The target is a DUF4178 domain-containing protein from Bacteroidota, possibly one domain of it: MNKKIFGLLLVLQLGWSCAWSQQLTGIATQWSDSFAEWIIFTDVEEERGELRLRWNSQGDWTQWEYRIGEWTGLIKAKWPNRVDEWEVRGENVIVDARAIWRDDPREWRVSSPAGYQYKWRSRYGNISEEWLMDTDNYGHFEMYTAYEGDPREWVIIDELAASLPERMMLVFLTLINSTPKQ

The starting design is a 94-residue minibinder: MRTAEEARALFAGYLALLSGRRFPGLSRERRLYLRFKYARRIRRVIRRFERRNPRRYRELRSSAGNPEEFEDLLLEEFPDEFEEIYEDLRREIR

Folding the sequences together gives this model.
């Protein structure tokens, strides 16, 4: 067999198996009585993930982890006893988020490692059931509860041209600021 | 061509499935996957209705006792759009 042909075939096969190219489609609680563990849904039925609180038994809601297949990340509050700055680490990137107003959990600035900044916010002030970006310059991303008044199931509209850690930051900010800590 | 009653029956079956009513042979995870897969199309129809008929939309929301009832009322308003979604879903569920 020609070495060039063999090498080309090997590269093509590896390329097919290495790329995460799915979209997020939704997220739902694992259990009906807890917001500490979530099932992440994608456009590929077999590729479900999880988002979970790491130290649930200790009442500390500041450290989380996610996994979708081989793609993993850690999410944590950046400072002790503060919830107005968060960090996601995954896929060799760090994504930072900061509340625009220190005591207002409804509006966030998310910093991409590529130098972009997203403004991610709750659409309505008194009940968080829909979250959106101020602009579609980097693609579209939106979340809303599947049913009014029920924070257990969220639809995700994911057309964002960003890494998984950036997408998970947006998802996480929605959930941690729109659901009870229980 | 389907009547409004047939479209309502098909849509009610779809909504009952997607809103967590039990159907033999579907796991919770498959129900959620299908719900999220088709949710954008359903949401688009609902947003169009809200934009075009905001008073009627608010009336339907205030009169519904649960999400399934609200979605049933929407079927009465938009049978053709929901029928297309249901046909696609039915082919996928088999």
């Amino acid at each position: 067999m020609n070495k060039k042909i063999f090498g080309l075939l090997l590269v093509l096969q590896l390329g097919w198996s290495c790329a995460w190219s799915q979209q997020l489609t939704g997220i739902a609680t694992q259990w009906s009585d807890s917001f500490a563990e979530w099932i992440i849904f994608t456009d590929v039925e077999e590729e479900r993930g999880e988002l979970r609180l790491r130290w649930n038994s200790q009442g500390d809601w500041t450290q989380w982890e996610y996994r979708i297949g081989e793609w993993t990340g850690l999410i944590k509050a950046k400072w002790p006893n503060r919830v107005d700055e968060w960090e996601v680490r995954g896929e060799n990137v760090i994504v930072d988020a900061r509340a625009i107003w220190r005591d207002d959990p409804r509006e966030w600035r998310v910093s991409s490692p590529a130098g972009y900044q997203y403004k991610w916010r709750s659409r309505y002030g008194n009940i968080s059931e829909e979250w959106l970006m101020d602009t579609d310059n980097y693609g579209h991303f939106e979340m809303y509860t599947a049913y009014e008044g029920d924070p257990r199931e969220w639809v995700i509209i994911d057309e964002l041209a960003a890494s998984l850690p950036e997408r998970m930051m947006l998802v996480f900010l929605t959930l941690i600021n729109s659901t009870p800590k229980q | 061509m389907r009547t409004a009653e047939e479209a309502r029956a098909l849509f009610a079956g779809y909504l009952a499935l997607l809103s967590g009513r039990r159907f033999p042979g579907l796991s919770r995870e498959r129900r959620l996957y299908l719900r999220f897969k088709y949710a954008r199309r359903i949401r688009r129809v609902i947003r169009r209705f809200e934009r075009r008929n905001p008073r009627r939309y608010r009336e339907l929301r205030s009169s519904a006792g649960n999400p399934e009832e609200f979605e049933d009322l929407l079927l009465e308003e938009f049978p053709d759009e929901f029928e297309e979604i249901y046909e696609d879903l039915r082919r996928e569920i088999r």

The site lies mostly on the target's strands. The binder's third helix sets L32, Y33 and F36 against a largely hydrophobic patch around target F41, W154 and V155, while its arginines reach the flanking glutamates E45, E130 and E159. Structures and outcomes alike are computed predictions, with no lab measurement behind them. Each mutant is built on and compared with the best design so far, called the incumbent.

The first mutant is R28->E, on the binder's third helix, where the arginine hydrogen-bonds to the backbone of target T29. With this replacement, the binder is expected to bind about as tightly, and the incumbent stays. E28 finds no steady partner and the pose shifts, bringing binder A12 against target Y147 and binder E29 into a salt bridge with target R48. The original hydrogen bond appears dispensable, or the new contacts offset its loss.

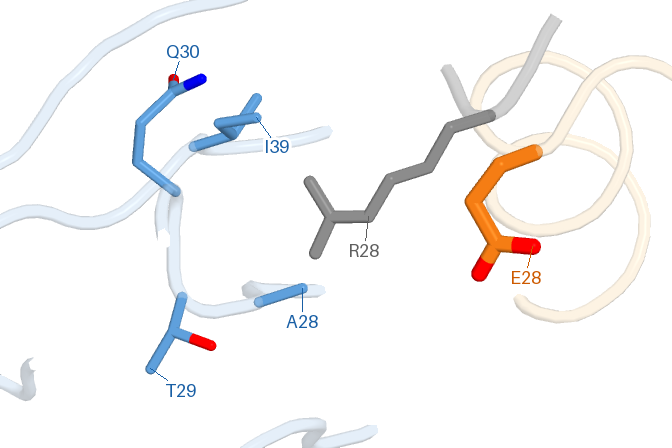
R28->E near target A28, T29, Q30 and I39, with the old side chain gray, the new one orange and target residues blue. Here and below, any dashes link polar atoms that lie close in one sampled model; the text follows the consensus of the predictions, so the two can differ.

Next come E29->R, F36->I and R47->K, all on the same helix. E29 rests against target R48, F36 against T25, G26, F41, W154 and V155, and R47 only grazes E142. As a result of these replacements, much predicted affinity is lost, and no reliable pose emerges. Losing the aromatic ring could be responsible, as could placing an arginine beside target R48, but the effects cannot be separated.

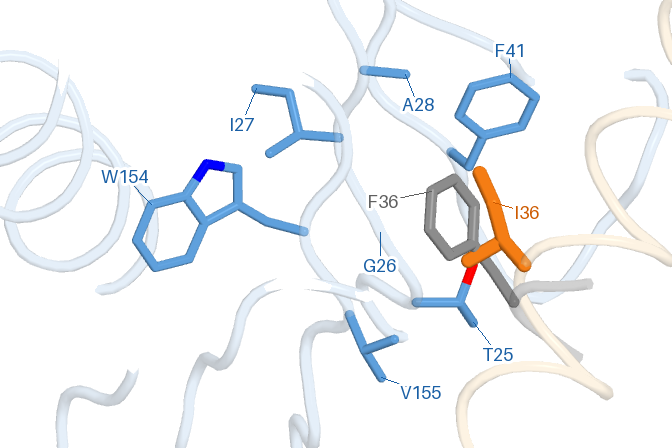
F36->I laid onto the earlier pose, near target G26, F41, W154 and V155.

R40->Y changes a binder arginine that lies on target I157 and forms a salt bridge with E159. For predicted binding, the replacement is beneficial, and this mutant becomes the incumbent. Y40 still covers I157 and hydrogen-bonds to both Q23 and E159, while binder R47 gains a salt bridge with target D136. Tyrosine probably suits this mixed surface by offering a ring to the isoleucine and a hydroxyl to its polar neighbours.

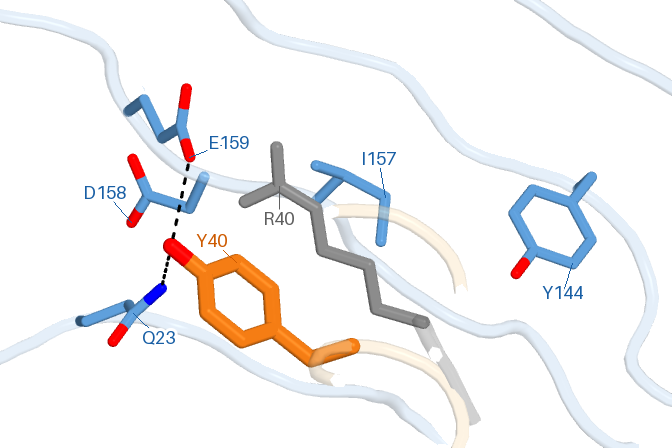
R40->Y with target Q23, I157 and E159.

S19->N falls in a binder loop, where the serine touches target Y147 and bonds to it through the backbone. The model suggests that this leaves affinity about where it was, so the incumbent is unchanged. N19 also hydrogen-bonds to Y147, and one small polar residue seems to serve as well as the other.

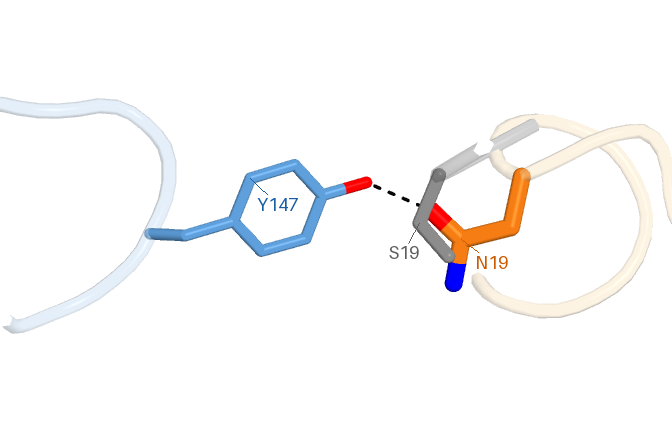
S19->N beside target Y147.

Another mutant combines R28->Q, L32->F and F36->L. Binder R28 bonds to the target's T29 backbone, L32 contacts A28, F41 and E153, and F36 occupies the hydrophobic patch. With these replacements, the binder is expected to bind far less tightly, and the model cannot place it with confidence. Since position 28 tolerated glutamate, suspicion falls on the other two: swapping leucine and phenylalanine preserves hydrophobicity but changes the shape presented to the target.

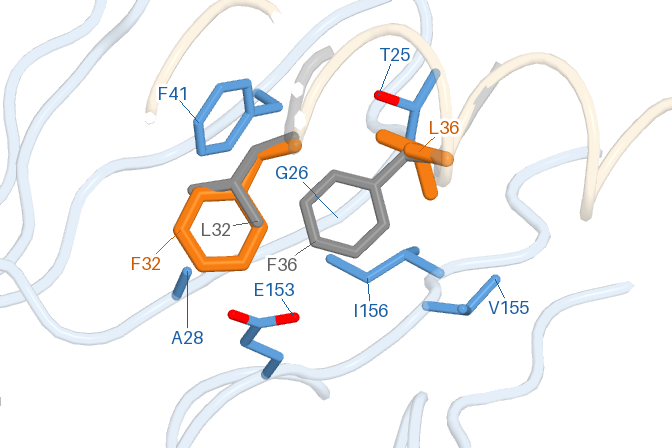
F36->L and L32->F laid onto the earlier pose, near target A28, F41, E153 and V155.

E29->D, R44->I and R47->N are tried together. Binder E29 sits against target R48, R44 brushes E159, and R47 lies on H140 with salt bridges to D136 and E159. Predicted affinity is lost as a result. D29 pairs with R48, I44 touches E159 and N47 hydrogen-bonds to E142, but binder Y40 loses its bond to E159 and S19 leaves Y147. Removing two arginines near an acidic surface may contribute, though no single replacement can be blamed.

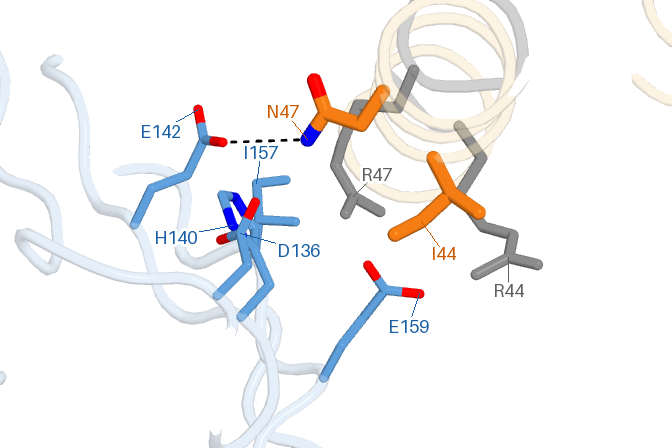
R47->N and R44->I with target D136, H140, E142 and E159.

F36->Y adds a hydroxyl to the binder ring that sits on target T25, G26, F41, W154 and V155. For predicted binding, this is very harmful. Y36 touches the same residues, while binder R35 moves against target Y147 and S19 comes away from it. The contacts alone do not explain so large a drop; the hydroxyl may be crowded, or buried without a hydrogen-bonding partner.

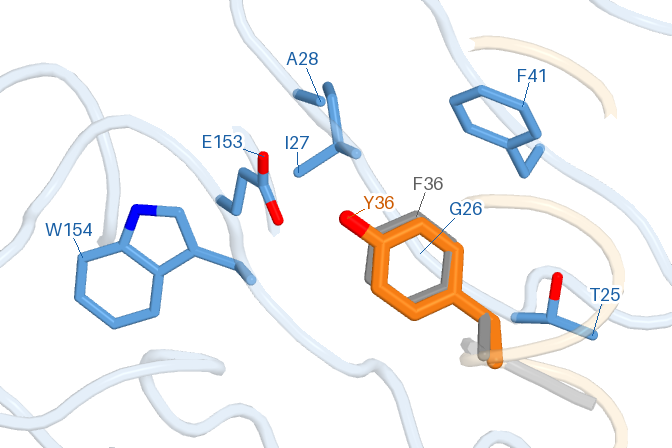
F36->Y among target T25, G26, F41 and W154.

F36->P puts proline in place of that same ring on the hydrophobic patch. The model suggests that this leaves affinity far lower than before, with no dependable pose. Proline offers much less surface and lacks the backbone NH that a helix needs, so both packing and helix geometry probably suffer.

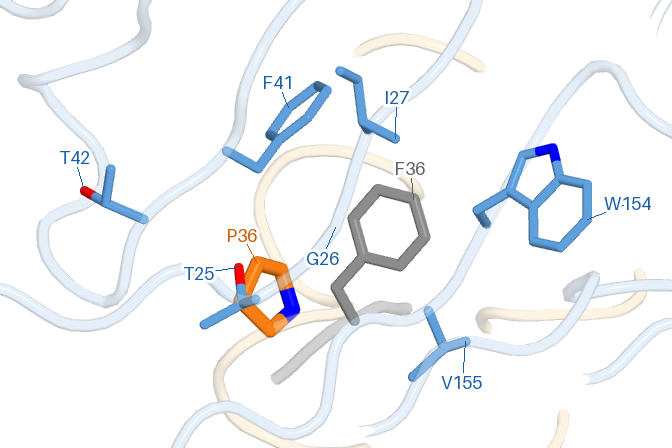
F36->P laid onto the earlier pose, near target G26, F41, W154 and V155.

F36->H tries a different ring against target F41 and its neighbours. With histidine, the binder is expected to bind far less tightly, and its placement is uncertain. The ring is flat but smaller and more polar, which suggests that aromatic character alone does not satisfy this patch.

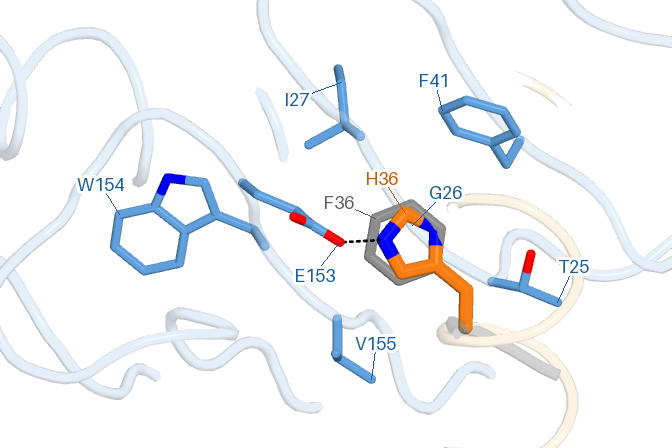
F36->H near target T25, F41, W154 and V155.

The next mutant carries S19->Y, R30->K and R44->Q. Binder S19 contacts target Y147, R30 forms a salt bridge with E45, and R44 is in slight contact with E159. As a result of the three, predicted affinity falls. Y19 and K30 preserve their predecessors' interactions, but Q44 has no stable contact, binder R47 loses D136, H140 and E159, and binder E92 comes close to target E45. Repulsion between those glutamates is one possible cause among several.

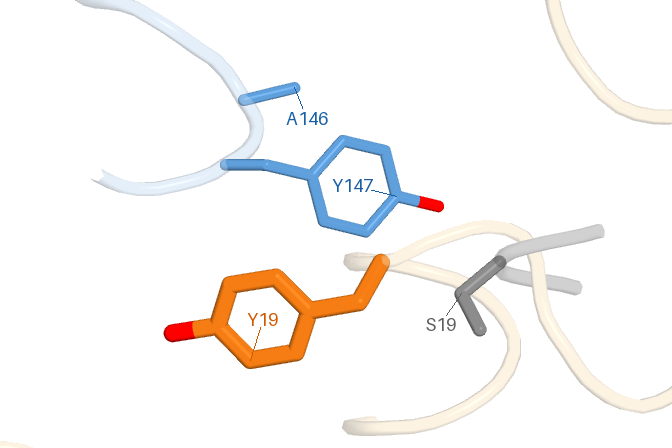
S19->Y beside target A146 and Y147.

R35->W, R43->Y and R47->N replace three arginines on the binder's third helix. R35 bonds to the backbone of target A146, R43 lies on I157 and pairs with E130 and E142, and R47 contacts D136, H140 and E159. For predicted binding, the combination is very harmful, and no convincing complex forms. Stripping so much positive charge opposite an acidic surface is a plausible cause, as is the bulk of the new rings.

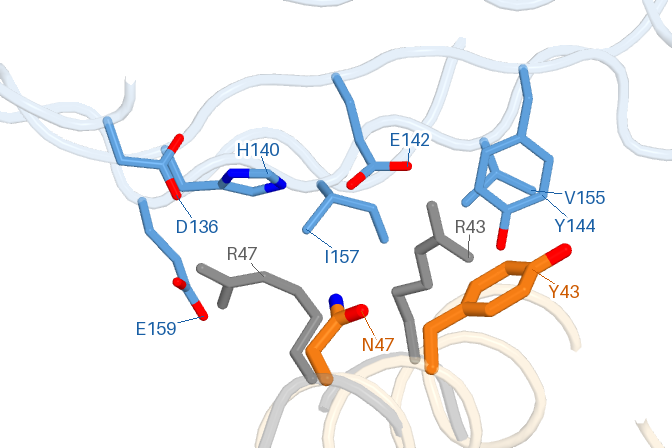
R43->Y and R47->N laid onto the earlier pose, near target D136, E142, I157 and E159.

A4->G, R47->D and E87->R span the binder's first, third and sixth helices. A4 and E87 have no lasting target contact, while R47 touches H140 and pairs with D136 and E159. The model suggests that these replacements leave affinity higher than before, and all three enter the incumbent. G4 makes a backbone hydrogen bond to target E130, whereas D47 and R87 make no steady contact. Binder S19 and R35 lose their hold on target Y147 and A146. Glycine may let the first helix approach more closely, but its contribution is not isolated.

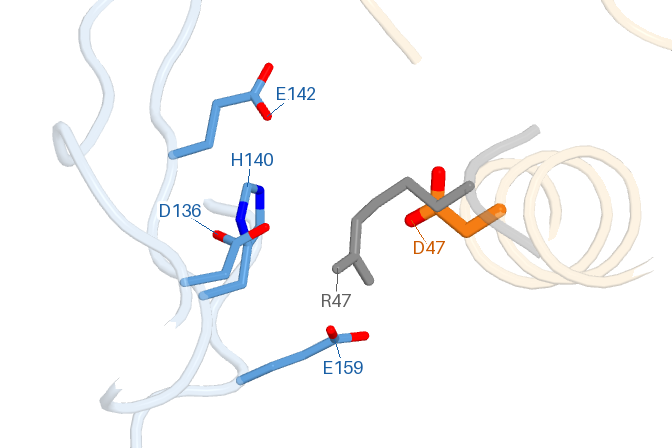
R47->D near target D136, H140, E142 and E159.

F36->T sets a small, branched, polar side chain where the binder's phenylalanine meets target T25, G26, F41, W154 and V155. With threonine, the binder is expected to bind far less tightly, and no pose is trustworthy. Like the other replacements here, it probably fails to match both the shape and the nonpolar surface of phenylalanine.

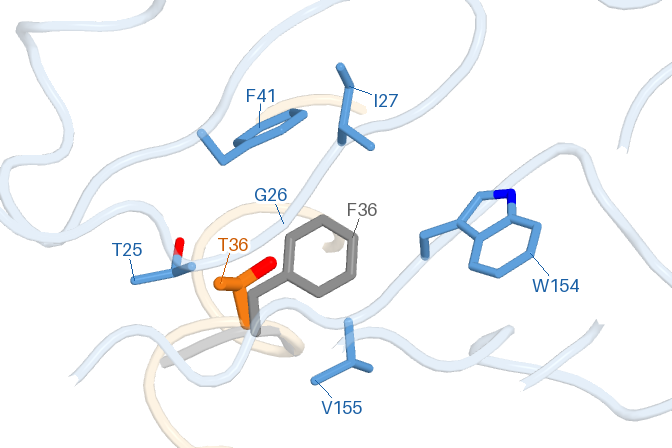
F36->T laid onto the earlier pose, near target G26, F41, W154 and V155.

D47->R restores arginine at a binder position where aspartate has no steady partner. Predicted affinity is neither appreciably gained nor lost, so the incumbent keeps D47. R47 hydrogen-bonds to and rests on target H140 and forms a salt bridge with E159, yet these contacts seem to add little, perhaps because water competes for them. The earlier gain therefore more likely comes from A4->G, E87->R or both.

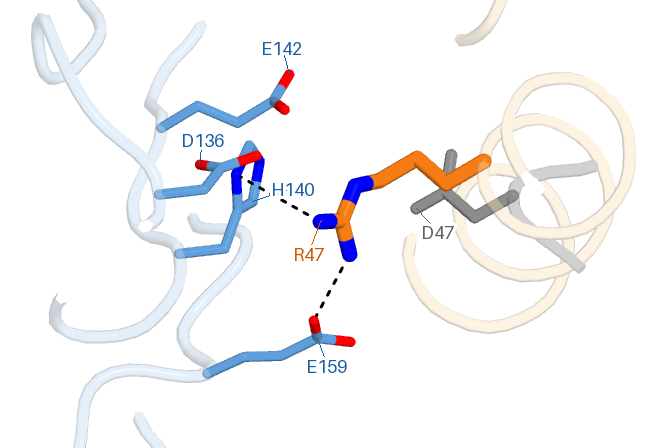
D47->R with target D136, H140, E142 and E159.

L15->F enlarges a residue on the binder's second helix that has no consistent contact with the target. For predicted binding, this is highly beneficial, and the mutant becomes the incumbent. F15 makes no steady target contact either, although binder R35 regains its bond to the backbone of target A146. The contacts hardly account for the size of the gain; the ring may improve the binder's own packing and so steady its binding face.

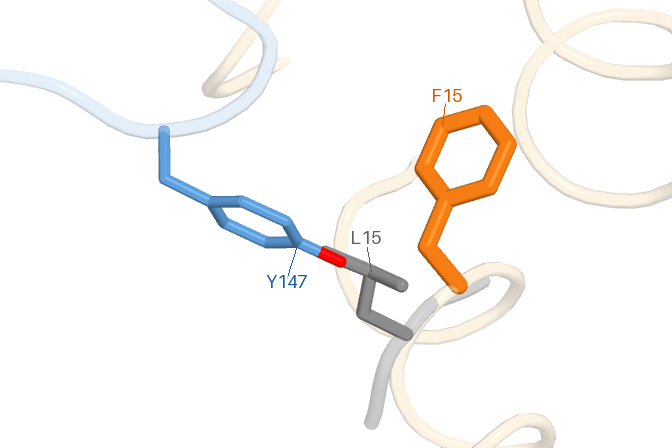
L15->F in the vicinity of target Y147.

R30->Q removes the charge from the binder's salt bridge with target E45. The model suggests that this leaves affinity far lower than before. Q30 only skims E45 and R48, the pose shifts, and binder R2, T3 and G4 lose their contacts with target R123 and E130. The salt bridge probably helps fix the orientation of the whole binder.

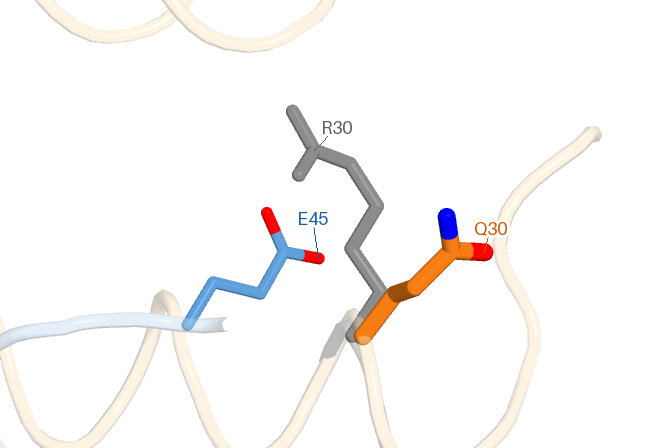
R30->Q beside target E45.

The best design carries A4->G, L15->F, R40->Y, R47->D and E87->R, and is predicted to bind far better than the start, with a confidently modelled interface: MRTGEEARALFAGYFALLSGRRFPGLSRERRLYLRFKYAYRIRRVIDRFERRNPRRYRELRSSAGNPEEFEDLLLEEFPDEFEEIYRDLRREIR

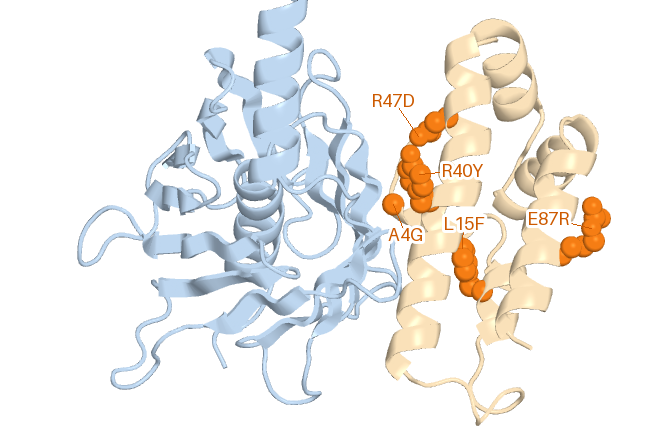
The final complex, with the target pale blue, the binder pale orange and side chains that differ from the start as orange spheres.

For this target, the predictions favor phenylalanine at binder position 36, flanked by L32 and Y33 on target F41. They also favor a positive charge at 30 facing target E45, tyrosine at 40 spanning Q23, I157 and E159, and phenylalanine at 15, apparently as indirect support. The best model further uses binder R35 at the target's A146 backbone, R43 at E142, G4 at E130, and R8 at E129 and the stretch from Y144 to E148, though none is tested alone. Positions 19, 28 and 47 look more tolerant. The predictions argue against replacing F36, even with tyrosine, against neutralizing R30, and against removing several arginines from the third helix at once.